Engineer: What is the target, and where does the binder sit on it?

Analyst: It is a DUF2703 domain-containing protein, and this sequence may be just one domain of it. The site is mostly loops, bordered by helical residues. Every structure and binding effect here is computed, not measured.

Engineer: The target sequence is: MQISFLYFEGCPNSDSALKLLKEVLSEKNIKDDIDIIKIESQEDAYRYKFLGSPSIHINGKDIEKERRDDEPLYGCRVYKTIDGYSGIPSREMILYAINEALIQ

The starting minibinder, 74 residues long, is: GKKLSGLTFEEIMKEIEEMLDEKLPPLPKKLKEQMLAHMRQLYESGKFTPEEVYDQAEQKVENVLKLIERAKKQ

Here is the predicted structure of the unmutated complex.
Amino acid sequence: MQISFLYFEGCPNSDSALKLLKEVLSEKNIKDDIDIIKIESQEDAYRYKFLGSPSIHINGKDIEKERRDDEPLYGCRVYKTIDGYSGIPSREMILYAINEALIQ
Amino acid sequence: GKKLSGLTFEEIMKEIEEMLDEKLPPLPKKLKEQMLAHMRQLYESGKFTPEEVYDQAEQKVENVLKLIERAKKQ
Repeated sequence: MQISFLYFEGCPNSDSALKLLKEVLSEKNIKDDIDIIKIESQEDAYRYKFLGSPSIHINGKDIEKERRDDEPLYGCRVYKTIDGYSGIPSREMILYAINEALIQ
Repeated sequence: GKKLSGLTFEEIMKEIEEMLDEKLPPLPKKLKEQMLAHMRQLYESGKFTPEEVYDQAEQKVENVLKLIERAKKQ
């Protein structure tokens, strides 16, 4: 599967989100490389369909299926997790997107 | 949009914080601080006017409100 991690420089949430992504991939025994993409402008956000930092794409699609048509934005991202609002995706969001990609 | 003429950038940042507090549910304090810090960084880059920074904040609020609305329909 094709895996991308998208962020802007100086995002305080990028390191923890990337660590979580690596942990979930390791648990699922997925050895595909992670493409690291630095977003540097609103123009980049449109080009990469970036919904804010950090973002994760699997097979070119944002892991949050319901937000894939949202307006791209060069800014901080908010995730609604079962435990409340967060600056990073939950483990469950990442797992769901990986499992979706595995059944294709 | 909100009328912003005659405001300094610091006054516009205060308006942005008020918009976040008024329109969004309570966010974790650290997440709100990160959002405000990035908006200041946009202005300090020299690439955005104060009005453009405010417009970015409005778009972020709209994106979070869509997230909330979709959660209600599940």

How do they meet?

Analyst: Mainly through binder helices 2 and 3 and the loop before helix 2. The binder's nonpolar side chains gather around the target's V78 and Y85, while its polar ones reach the target's N13, Q42, D70 and exposed backbone. Each design is compared with the parent sequence, the best so far, and all mutations are in the binder.

Engineer: What does Q56E do in helix 3?

Analyst: Predicted binding is reduced. Q56 hydrogen-bonds to the target's Q42, and the variant has no reliable docked position. Glutamate keeps the shape but adds charge and cannot donate a hydrogen bond, so the neutral amide may matter.

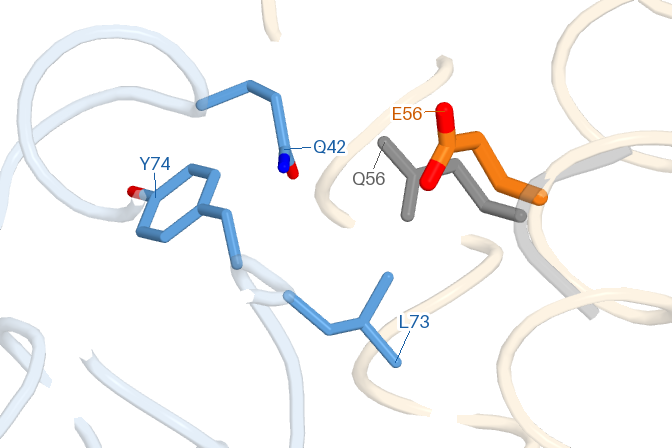
Q56E overlaid on the parent's pose near target Q42, L73 and Y74, with the old side chain gray, the new one orange and target residues blue. Here and below, any dashes link polar atoms that lie close in one sampled model; the text follows the consensus of the predictions, so the two can differ.

Engineer: And L31D/Q74I, in helix 2 and at the C-terminus?

Analyst: That design is a poorer predicted binder, and its placement is uncertain. L31 lies against the target's V78, Y85 and S86, whereas Q74 only grazes the target's E66. Putting a charge on that largely nonpolar patch is the likelier problem, though the mutations are not separated.

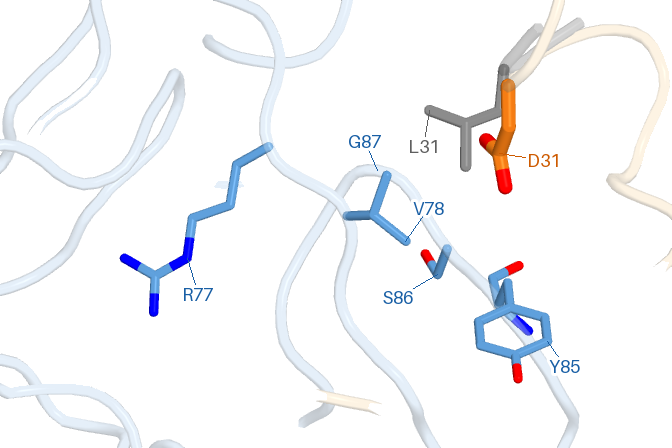
L31D overlaid on the parent's pose, with target V78, Y85 and S86.

Engineer: How about L27T/Q56I?

Analyst: It is inferior by the score, with no dependable pose. Loop residue L27 rests on the target's Y85, and threonine offers less nonpolar surface. Isoleucine cannot make Q56's hydrogen bond to the target's Q42. Either could be responsible.

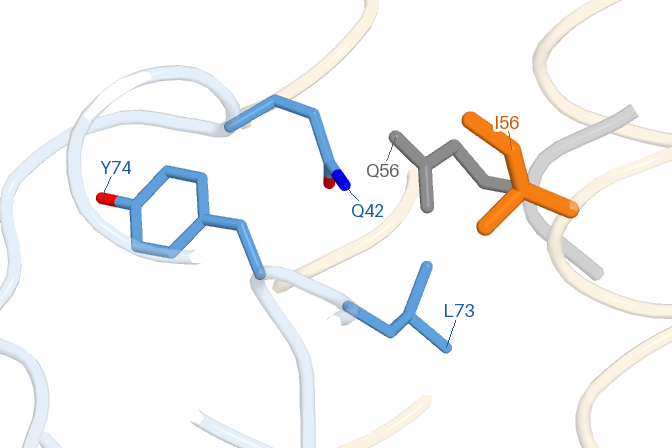
Q56I beside target Q42, L73 and Y74.

Engineer: What happens with P25G/I68V?

Analyst: The pair is expected to reduce affinity, and the binder cannot be placed with confidence. P25 in the loop and I68 in helix 3 both touch the target's Y85. Glycine adds flexibility and valine is shorter, so both may loosen the fit around that ring.

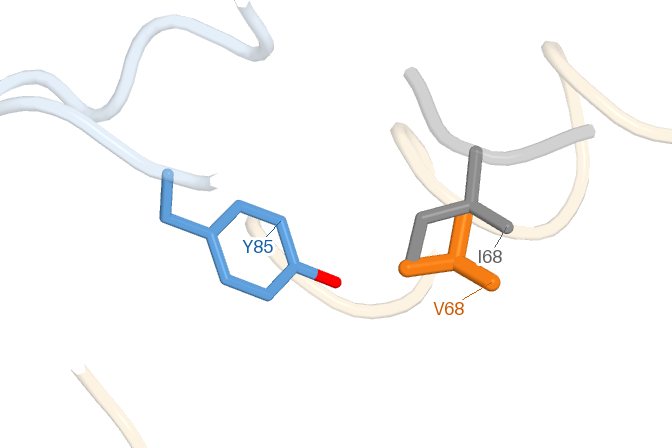
I68V beside target Y85.

Engineer: What about L31H/L67E?

Analyst: This design is predicted to bind more weakly, again without a trustworthy pose. L31 covers the target's V78 and Y85, and L67 in helix 3 lies along the target's R67, Y79 and K80. Glutamate might seem suited to those basic neighbors, but leucine may be valuable for covering their carbon chains. Histidine's polarity could equally be the cause.

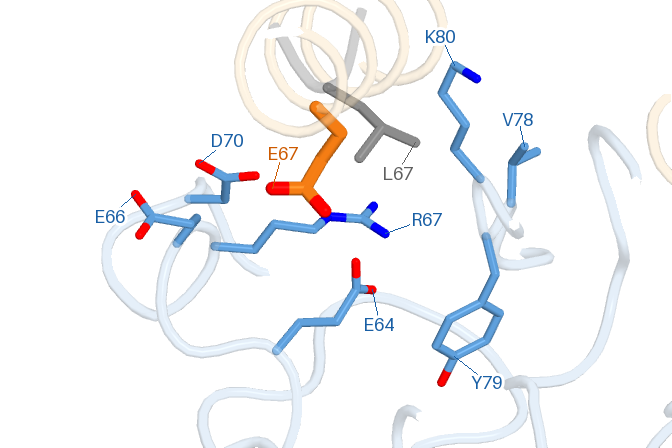
L67E overlaid on the parent's pose, with target R67, Y79 and K80.

Engineer: Where does M35I, in helix 2, lead?

Analyst: Predicted binding is greatly improved, and M35I enters the parent sequence. Both side chains merely brush the target's C76 and V78, so the contacts do not explain the gain. The stiffer, branched isoleucine may steady the binder's own packing.

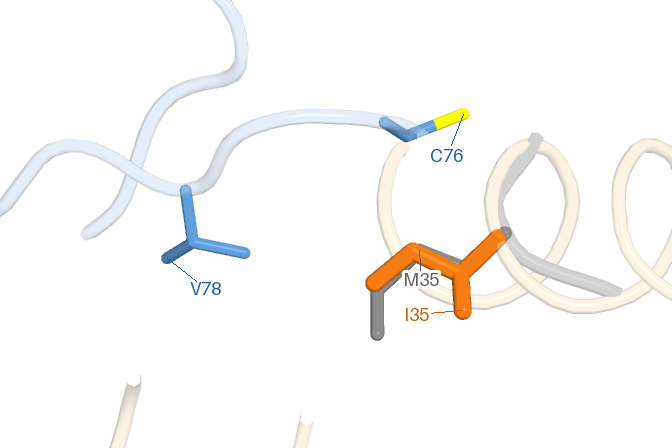
M35I near target C76 and V78.

Engineer: And K66D in helix 3?

Analyst: It is a much poorer predicted binder, with no convincing pose. K66 has only marginal contact with the target's D70, but aspartate would put like charges close together. Aspartate is also a weak helix former, which may add to the cost.

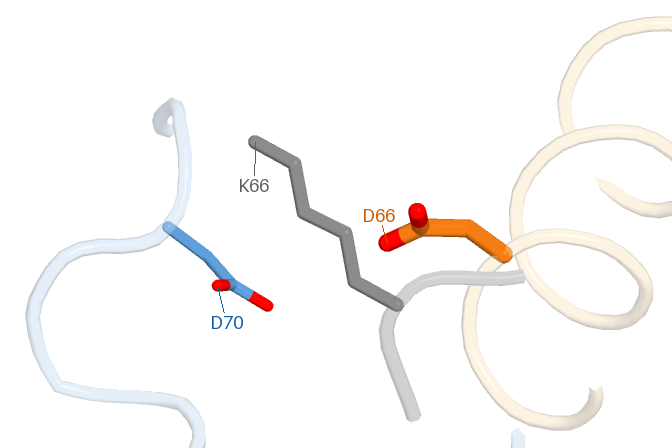
K66D near target D70.

Engineer: What comes of P28M/K60M?

Analyst: Predicted binding is sharply reduced. M28 still meets the target's Y85, as the proline does. K60, in helix 3, touches the target's L73 and hydrogen-bonds to its C76 backbone, whereas M60 lies against C76 and V78 without that bond.

The binder also shifts. It gains contacts with the target's F8 and P12, but binder P25 and L27 leave Y85, and binder L31 leaves V78. Losing either the hydrogen bond or the proline's rigidity could be behind this.

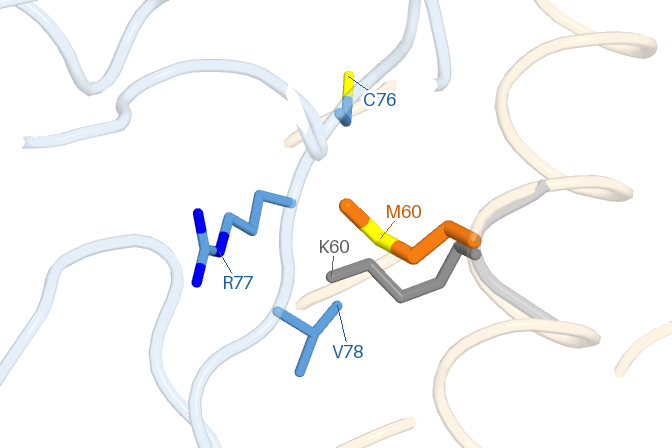
K60M with target C76, R77 and V78, the old binder overlaid on the new pose.

Engineer: What does K60N do?

Analyst: It is predicted to bind more tightly and is carried forward. N60 keeps the L73 contact and the C76 backbone bond, and adds the target's G75. Binder I35 settles against C76 and binder H38 hydrogen-bonds to the target's Y74 backbone, although binder F48 and Q59 lose contacts. A shorter side chain that still hydrogen-bonds seems to suit this loop.

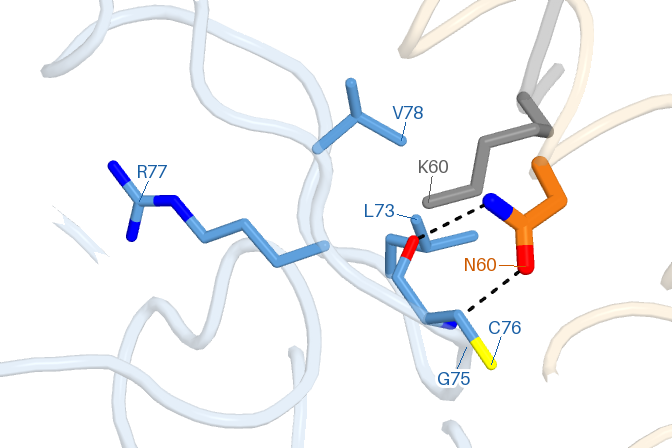
K60N with target L73, G75 and C76.

Engineer: How does L31Y/F48L fare?

Analyst: It is far inferior by the score. Y31 keeps leucine's partners, adds the target's G87, and hydrogen-bonds to the backbone from Y85 to G87. But L48, in the loop after helix 2, loses phenylalanine's light touch on the target's Y74. Binder P25 also leaves the target's Y85, and binder R70 leaves the target's E66. Tyrosine's bulk or the missing ring at 48 may be the cause; the added bonds do not make up the loss.

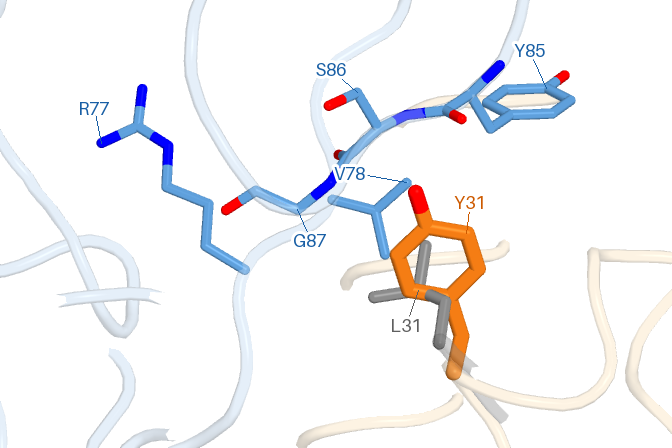
L31Y with target V78, Y85, S86 and G87.

Engineer: And E10A in helix 1?

Analyst: Predicted binding is essentially unchanged, so the parent sequence stays. Neither residue makes lasting contact with the target.

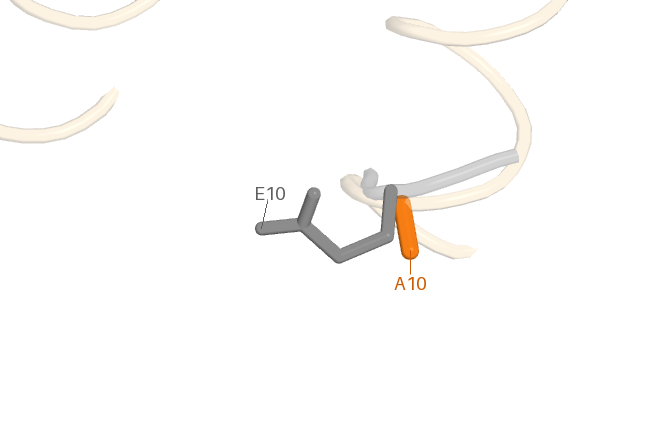
E10A, with no target residue close enough to draw.

Engineer: What about Q41N in helix 2?

Analyst: It is about level by the score and is not kept. Q41 hydrogen-bonds to the backbone of the target's E9, and the shorter asparagine loses touch with the target. That bond apparently contributes little.

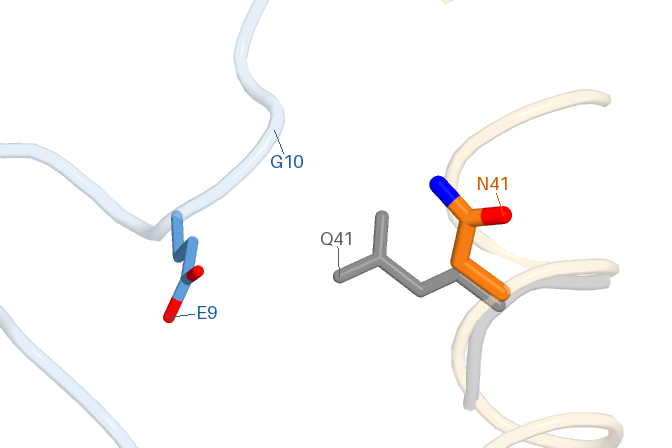
Q41N near target E9 and G10.

Engineer: What follows from Q59R/L65R, both in helix 3?

Analyst: The pair is expected to enhance affinity, and both join the parent sequence. Q59 only skims the target's Q42 and L73, while the longer R59 lies against Q42 and hydrogen-bonds to the target's Y46. Binder P25 loses the target's Y85. Position 65 stays clear of the target either way, so R59 is the likelier contributor, though it is not isolated.

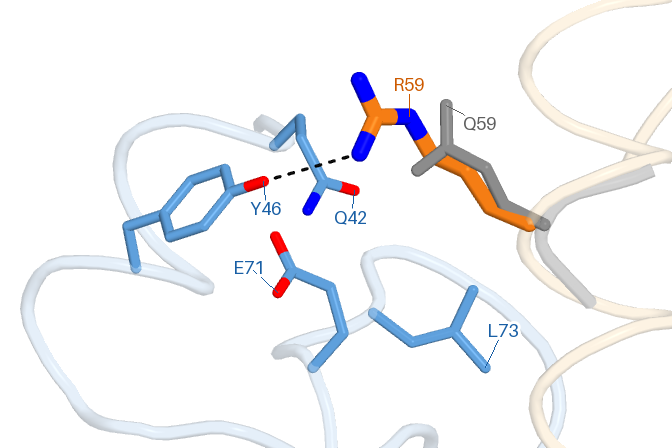
Q59R with target Q42, Y46 and L73.

Engineer: And L42V/Q56R?

Analyst: Predicted binding is reduced. In helix 2, valine hardly reaches the target's Y74, which leucine rests against. R56 still bonds to the target's Q42 but lacks the Y74 backbone bond that Q56 makes in this parent. Binder H38 loses its own bond to that backbone, and binder R59 lets go of Q42 and Y46. New contacts with the target's C76 and K80 do not compensate. Crowding by neighboring arginines and thinner packing at Y74 are both plausible causes.

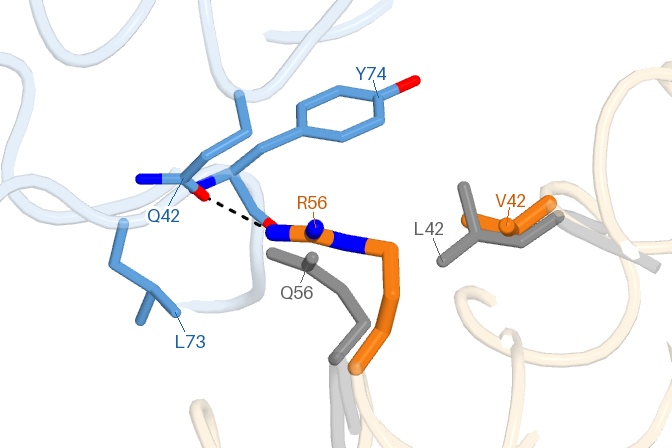
Q56R and L42V with target Q42, L73 and Y74.

Engineer: How does R59H/R70V compare?

Analyst: It is predicted to bind far more weakly. H59 gives up the target's Q42 and Y46 and only grazes L73. V70, in helix 3, still touches the target's E66 and removes a like-charge approach to the target's R67, but forfeits the salt bridge to its D70. Binder N63 gains hydrogen bonds and P25 regains Y85, yet the arginines' lost interactions appear to matter more. Their separate shares are unknown.

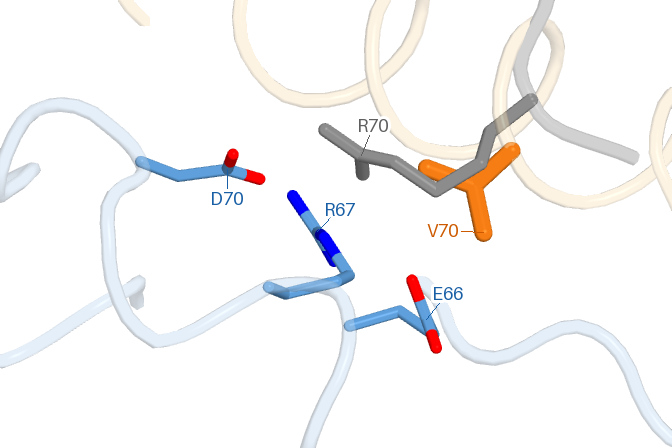
R70V with target E66, R67 and D70.

Engineer: And E17R/F48Y?

Analyst: It is a better predicted binder, and both mutations are kept. Position 17, in helix 1, has no lasting target contact before or after. F48 has none in this parent, while Y48 lightly touches the target's E40, S41 and Y74. Binder L27 gains the target's V78 and A71 its K80, while binder H38 loses its Y74 backbone bond and R70 its E66 contact. These mixed changes do not clearly explain the gain or credit either mutation.

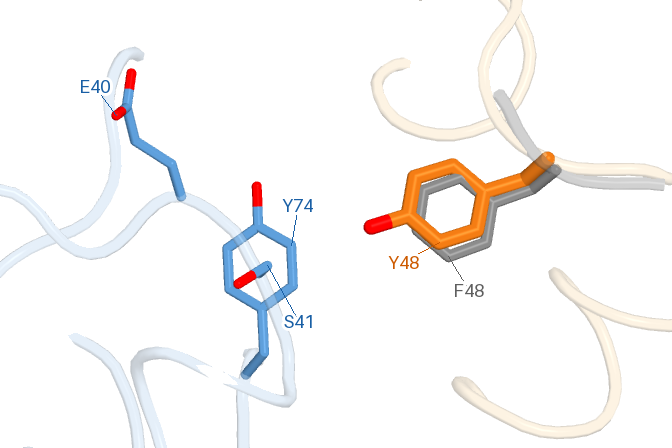
F48Y near target E40, S41 and Y74.

Engineer: Which design is best overall?

Analyst: The one carrying E17R/M35I/F48Y/Q59R/K60N/L65R. Its predicted binding is greatly improved over the start, and its modelled interface is confident.

Its sequence is: GKKLSGLTFEEIMKEIREMLDEKLPPLPKKLKEQILAHMRQLYESGKYTPEEVYDQAERNVENVRKLIERAKKQ

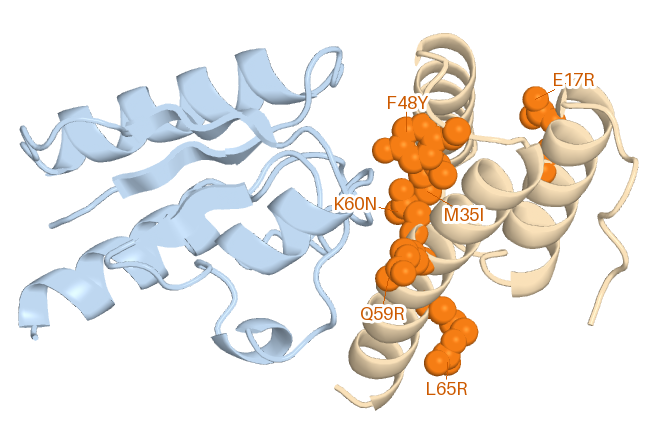
The final complex, with the target pale blue, the binder pale orange and side chains that differ from the start as orange spheres.

Engineer: What does this target want from a binder?

Analyst: The predictions favor nonpolar cover for the target's V78 and Y85, supplied by binder L27, P28, L31, V64, L67 and I68. They also favor isoleucine at binder position 35, beside the target's C76. Along the target's L73 to C76 loop, binder H38 and L42 provide packing, while the neutral amides of Q56 and N60 bond to the backbone. At the edges, the favored design has long basic side chains: binder R59 for the target's Q42 and Y46, and binder R70 for its D70. Binder positions 10 and 41 tolerate the substitutions tried.

The predictions disfavor acidic residues at binder positions 56 and 66. Less certainly, since the mutations come in pairs, they argue against polar or bulky replacements for L31, trimming the side chains around the target's Y74 and Y85, and giving up the hydrogen bond at binder position 60 or the arginines at 59 and 70.